Changes to a nanobody against the heme-degrading monooxygenase HmoA

The target is HmoA from Actinomycetes: MTVFVTVAAKVKPGSGPGFEEAFAKVSATVKGTPGHVSDRLLRDGSDADRFVLLGTWESEEKFRAWEDAPVHREMTVPFREFWAGPVERTIYHLAVDGADAPGAGR

The starting nanobody, numbered sequentially along its chain, is: QVQLVESGGGLVQPGGSLRLSCVDSRSSLDAYTMNWYRQAPGKERELVAALTASGKTKYADSVKGRFTISRDNAKNTVYLQMRDLKPEDTAVYYCNLRSPWDPGYDPWGQGTQVTVSS

Nothing here is measured, and every structure and effect on binding is a model's prediction.

The first mutant carries D102I in CDR3, where the binder's aspartate rests against target W83 and V87. Its predicted affinity is sharply down. The model cannot place this mutant reliably, so no contacts explain the loss, and the starting design remains the parent sequence.

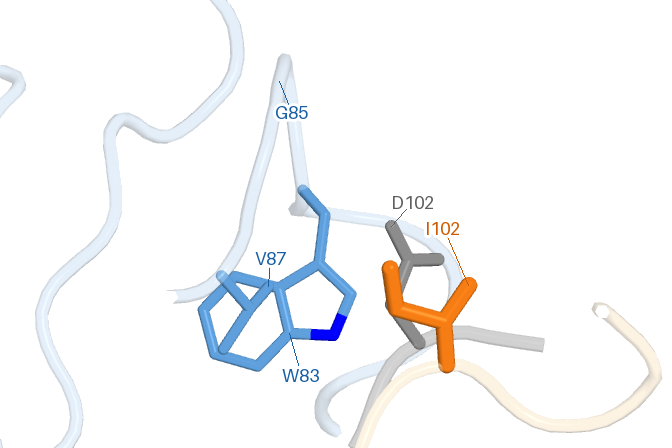
D102I is shown with target W83, G85 and V87, the old side chain in gray, the new in orange and the target's residues in blue. Throughout, dashed lines are the polar contacts of just the one model drawn; only those that persist from model to model count as bonds in the text.

The next mutant combines A53T in CDR2 with P100T and D102N in CDR3. Beforehand, the A53 backbone hydrogen-bonds to target R64, P100 lies against target E67, and D102 meets target W83 and V87. If the binder undergoes these changes, its complex is expected to form more readily. Those contacts persist, while T53 adds hydrogen bonds to target E67 and D68, and N102 bonds to the backbone of target G85. The new bonds may outweigh losses at binder D30 and W101, though no single change can take the credit. All three enter the parent sequence.

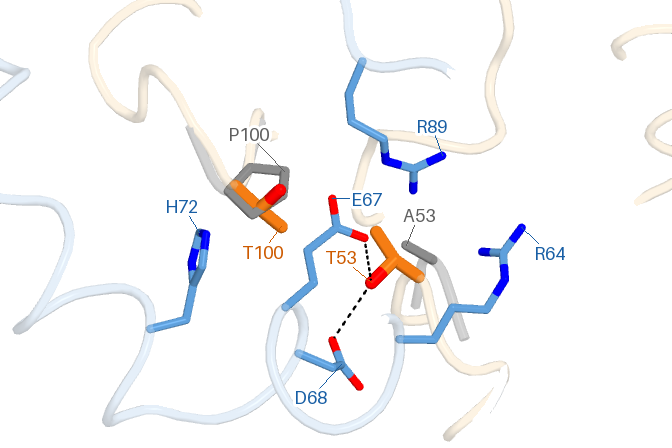
A53T and P100T are shown with target R64, E67, D68, H72 and R89.

The binder is next altered by T53K, replacing the threonine that bonds to target R64, E67 and D68. Its predicted grip is thereby loosened. Lysine forms salt bridges with target E67 and D68 but approaches the positive target R89, and binder T52 and S54 lose hydrogen bonds to target D68. Repulsion and disturbed neighbors probably cost more than the bridges return, and T53 stays.

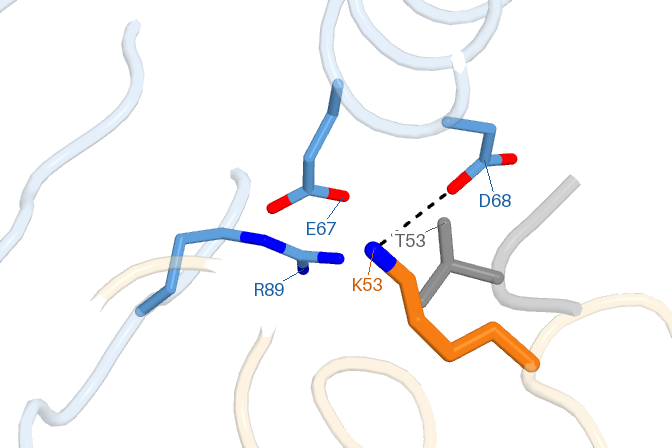
T53K is shown with target E67, D68 and R89.

M34V shortens a CDR1 residue that has no lasting contact with the target. Under this change, modelled binding is better. Valine also stays off the target, and binder T53 loses its hydrogen bond to target D68, so the contacts do not explain the gain. V34 is carried forward.

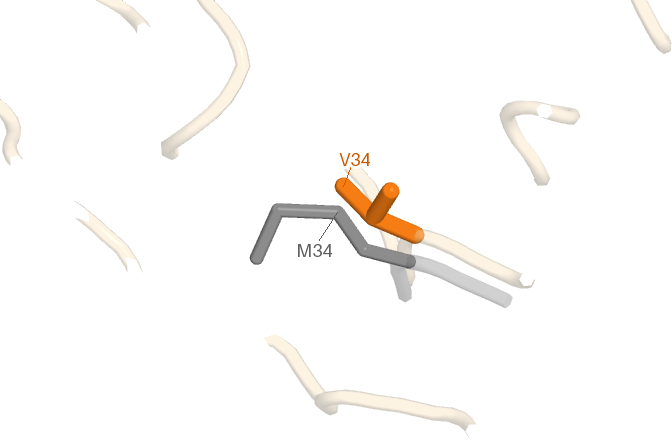
M34V is shown with no target residue near enough to draw.

In CDR2, S54L replaces a serine that nestles against target R64 and D68 and hydrogen-bonds to the latter. What this does to the binder is lower its computed affinity. Leucine touches the same residues and also target A65, but lacks a hydroxyl. The extra contact seems a poor exchange for the hydrogen bond, and S54 is kept.

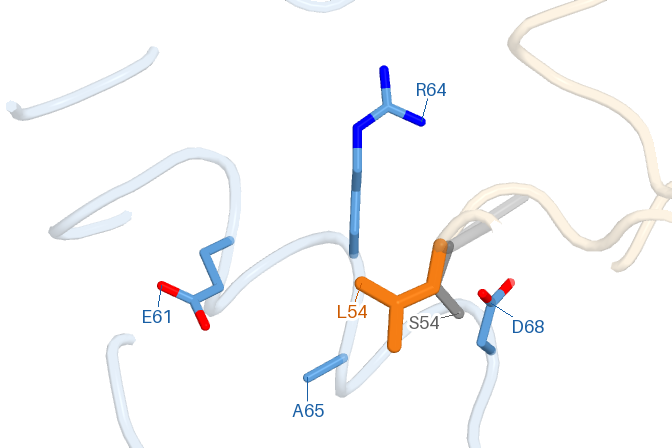
S54L is shown with target E61, R64, A65 and D68.

T53R removes the threonine that now bonds to target E67 and, through its backbone, to target R64. This mutant registers a steep fall in predicted affinity. Like lysine, arginine pairs with target E67 and D68 while nearing target R89, and binder T52 loses hold of target D68. A long, positive side chain apparently fits badly among these mixed charges, so the parent sequence stands.

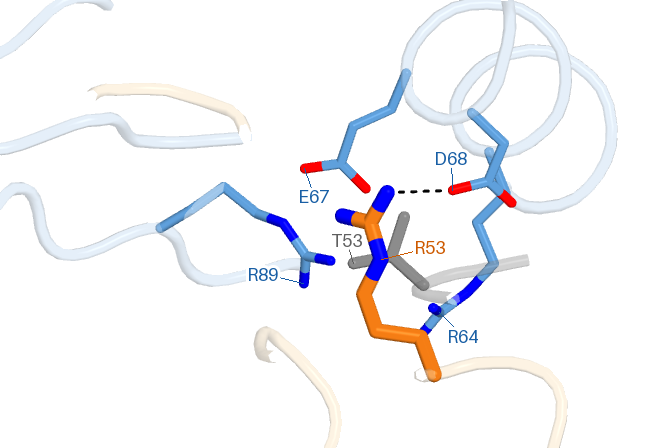
T53R is shown with target R64, E67, D68 and R89.

D30N changes a CDR1 aspartate that forms salt bridges with target R64 and R89, plus a backbone hydrogen bond to the latter. With this change, the complex is predicted to form far less readily. Asparagine only grazes the arginines. Because it is about the size of aspartate, the missing negative charge is the likely cause, and D30 is retained.

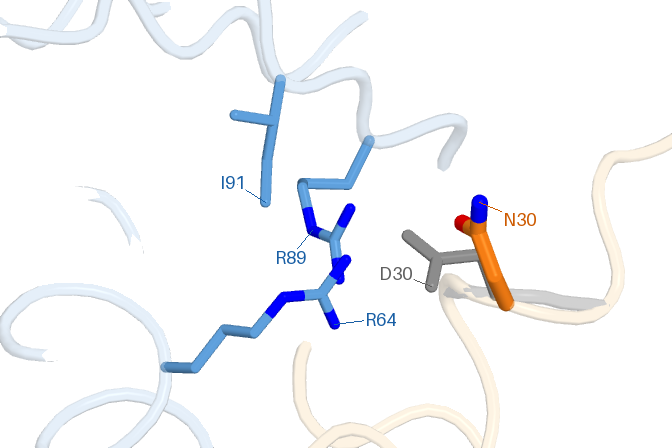
D30N is shown with target R64, R89 and I91.

R98E reverses the charge of a CDR3 arginine lying close to the similarly charged target R73. The binder's modelled grip is left about as it was. Glutamate does form a salt bridge with that arginine, but the cost of taking the charges out of water may offset the attraction. The change is not adopted.

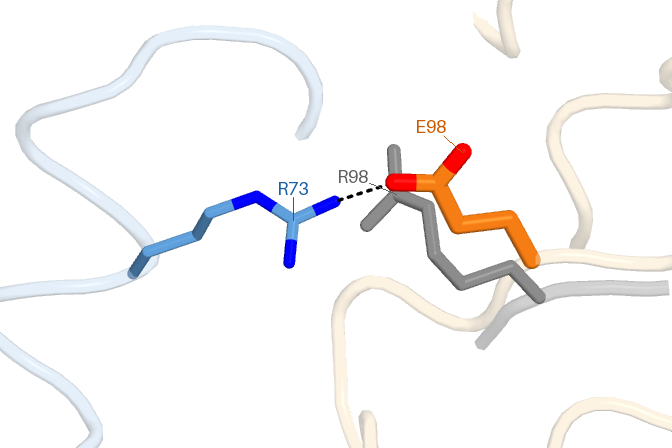
R98E is shown with target R73.

K56R, N102G and P103I come together. In the parent sequence, K56 brushes target D68, N102 lies against target W83 and V87 while bonding to target G85, and P103 rests on target R80. Under these changes, predicted binding is far worse. R56 remains marginal, G102 makes only glancing contacts, and I103 lies against target W83, P86 and V87 instead. Gaining a glycine and losing a proline may slacken CDR3, but the effects cannot be separated. None is kept.

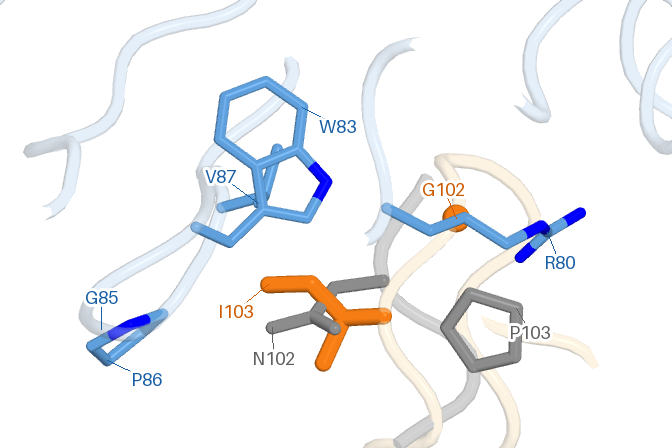
N102G and P103I are shown with target R80, W83, G85, P86 and V87.

W101L replaces the CDR3 tryptophan that sits among target V7, F63, W66, H72, T76, F79 and V87 and hydrogen-bonds to target E67. The effect is to lower predicted affinity. Leucine preserves a backbone bond to target W83 but loses target F63, W66, F79 and E67. It is probably too small for this aromatic pocket, and its side chain cannot donate a hydrogen bond. W101 stays.

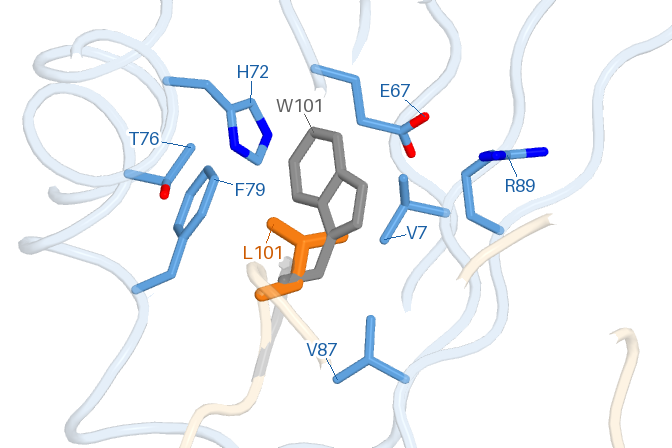
W101L is shown with target V7, E67, H72, T76, F79, V87 and R89.

D30L puts a nonpolar side chain in place of the binder aspartate paired with target R64 and R89. Computed affinity comes out far down. Leucine scarcely reaches either arginine, which agrees with D30N in suggesting that this site needs negative charge. The parent sequence is unchanged.

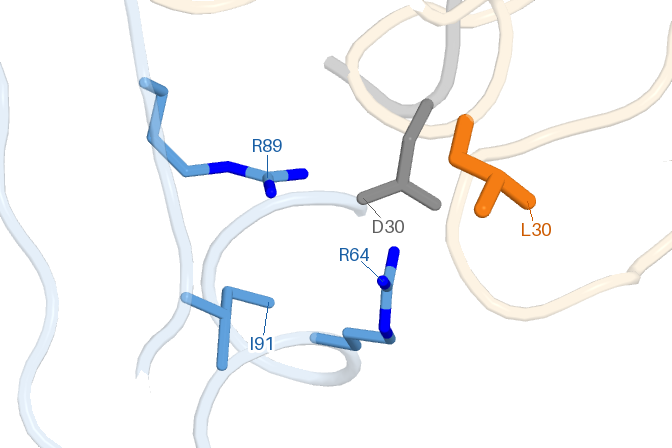
D30L is shown with target R64, R89 and I91.

T52E changes a CDR2 threonine that touches and hydrogen-bonds to target D68. If the binder takes this change, the complex is expected to form much less readily. Glutamate still touches that aspartate, but now sets one negative charge against another. Repulsion likely overwhelms the bonds that binder T53 and S54 gain to the same residue, and T52 remains.

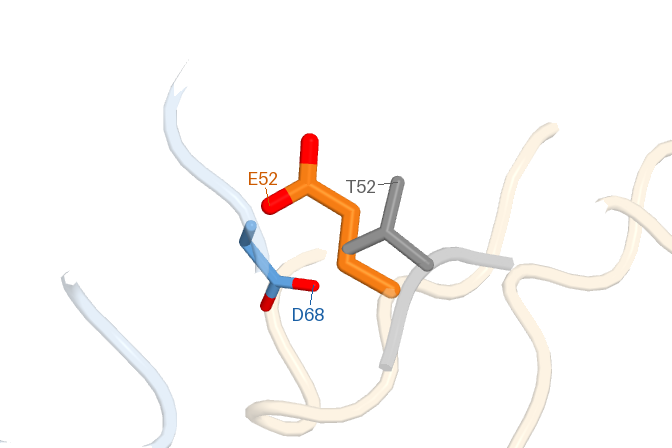
T52E is shown with target D68.

The binder is then altered by N102L, at the asparagine that contacts target W83 and V87 and bonds to the backbone of target G85. Its predicted hold is thereby weakened. Leucine lies against target W83, P86 and V87 but makes no hydrogen bond. Together with D102I, this suggests that the position prefers a small polar group despite its nonpolar neighbors. N102 is kept.

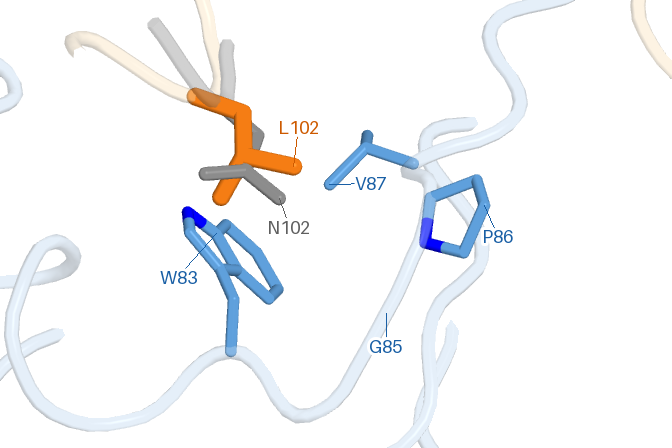
N102L is shown with target W83, G85, P86 and V87.

Another mutant joins Y32F, P103V and Y105L. Binder Y32 skims target V87, while P103 rests on target R80 and Y105 on target P86. Under these changes, computed binding is worse. V103 still meets target R80, but neither F32 nor L105 holds a stable contact. Loss of the tyrosine ring against proline may contribute, although no change is tested alone, and all are dropped.

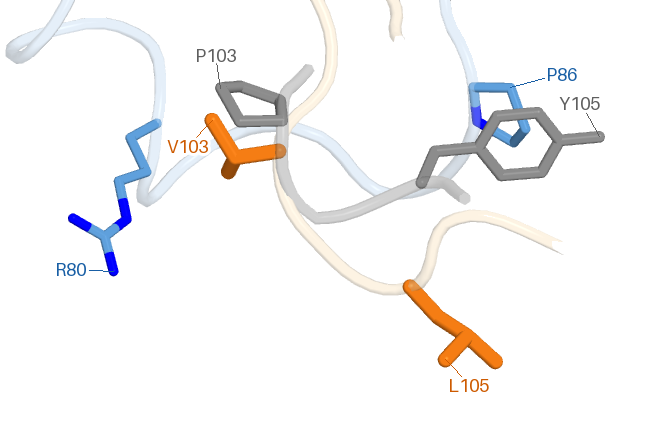
P103V and Y105L are shown with target R80 and P86.

Y32K, T53S and R98Y replace, respectively, the tyrosine skimming target V87, the threonine bonded to target R64 and E67, and the arginine near target R73. Their joint effect is to reduce predicted affinity. Y98 hydrogen-bonds to target R73 and binder T100 to target H72, but K32 finds no steady partner and S53 loses the bond to target E67. That loss may matter, though its share is unknown. The parent sequence stands.

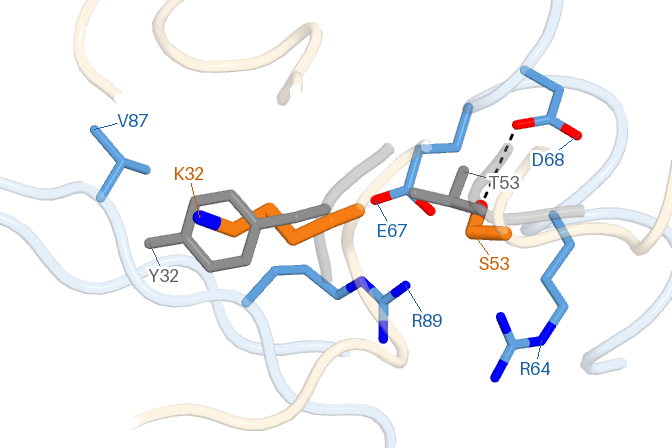
T53S and Y32K are shown with target R64, E67, D68, V87 and R89.

T33I changes a CDR1 threonine with no persistent target contact. Predicted affinity for this mutant is up. Isoleucine has no such contact either, but binder R98 no longer sits close to target R73. Relief of repulsion is a doubtful explanation, since R98E made little difference, and an indirect effect on loop shape is possible. I33 joins the parent sequence.

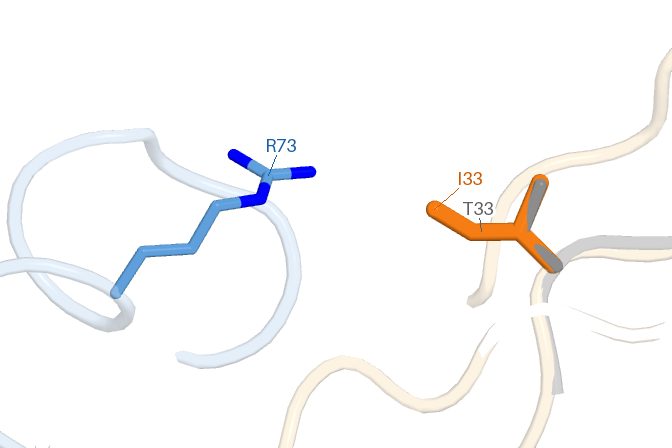
T33I is shown with target R73.

S99D adds a charge in CDR3, where the serine has no regular partner on the target. With this change, the complex is predicted to form less readily. Aspartate only brushes target V87, while binder W101 gains contact with target R89 and binder Y105 leaves target P86. An unpaired charge beside a nonpolar surface may unsettle the loop, and S99 is retained.

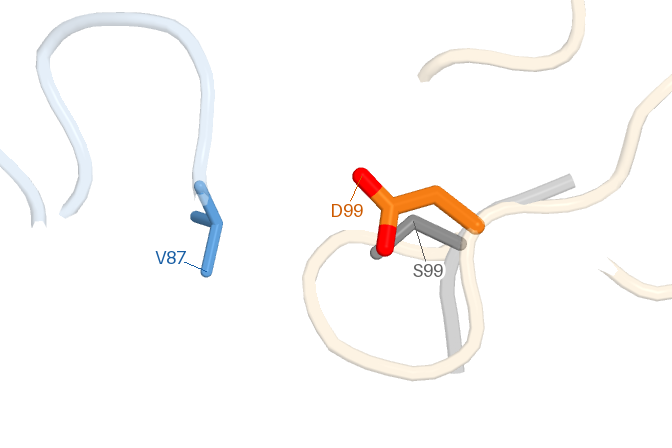
S99D is shown with target V87.

The best design overall carries T33I, M34V, A53T, P100T and D102N, and is predicted to bind far better than the start, with a confidently modelled interface. Its sequence is: QVQLVESGGGLVQPGGSLRLSCVDSRSSLDAYIVNWYRQAPGKERELVAALTTSGKTKYADSVKGRFTISRDNAKNTVYLQMRDLKPEDTAVYYCNLRSTWNPGYDPWGQGTQVTVSS

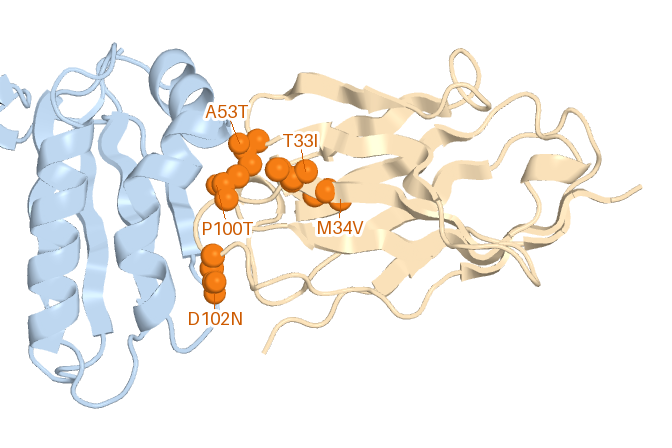
The whole final complex is shown with the target in pale blue, the binder in pale orange and the side chains that differ from the start as orange spheres.

The predictions favor a binder with a negative charge at position 30, facing target R64 and R89, and a tryptophan at 101 that fills the aromatic pocket and bonds to target E67. In CDR2 they favor the short hydroxyl-bearing T52, T53 and S54 along the target helix bearing R64, E67 and D68. Position 102 appears to suit a small polar residue beside target W83, although its bond to target G85 is absent from the final model. Binder P103 and Y105 rest on target R80 and P86, and binder Y32 now bonds to the backbone of target V87, but these positions are tested only in combination. Isoleucine at 33 and valine at 34 are favored without steady target contact. The predictions argue against neutralizing binder position 30, shrinking 101, or placing an acid at 52 or 99, a long positive side chain at 53, or a bulky aliphatic one at 54 or 102.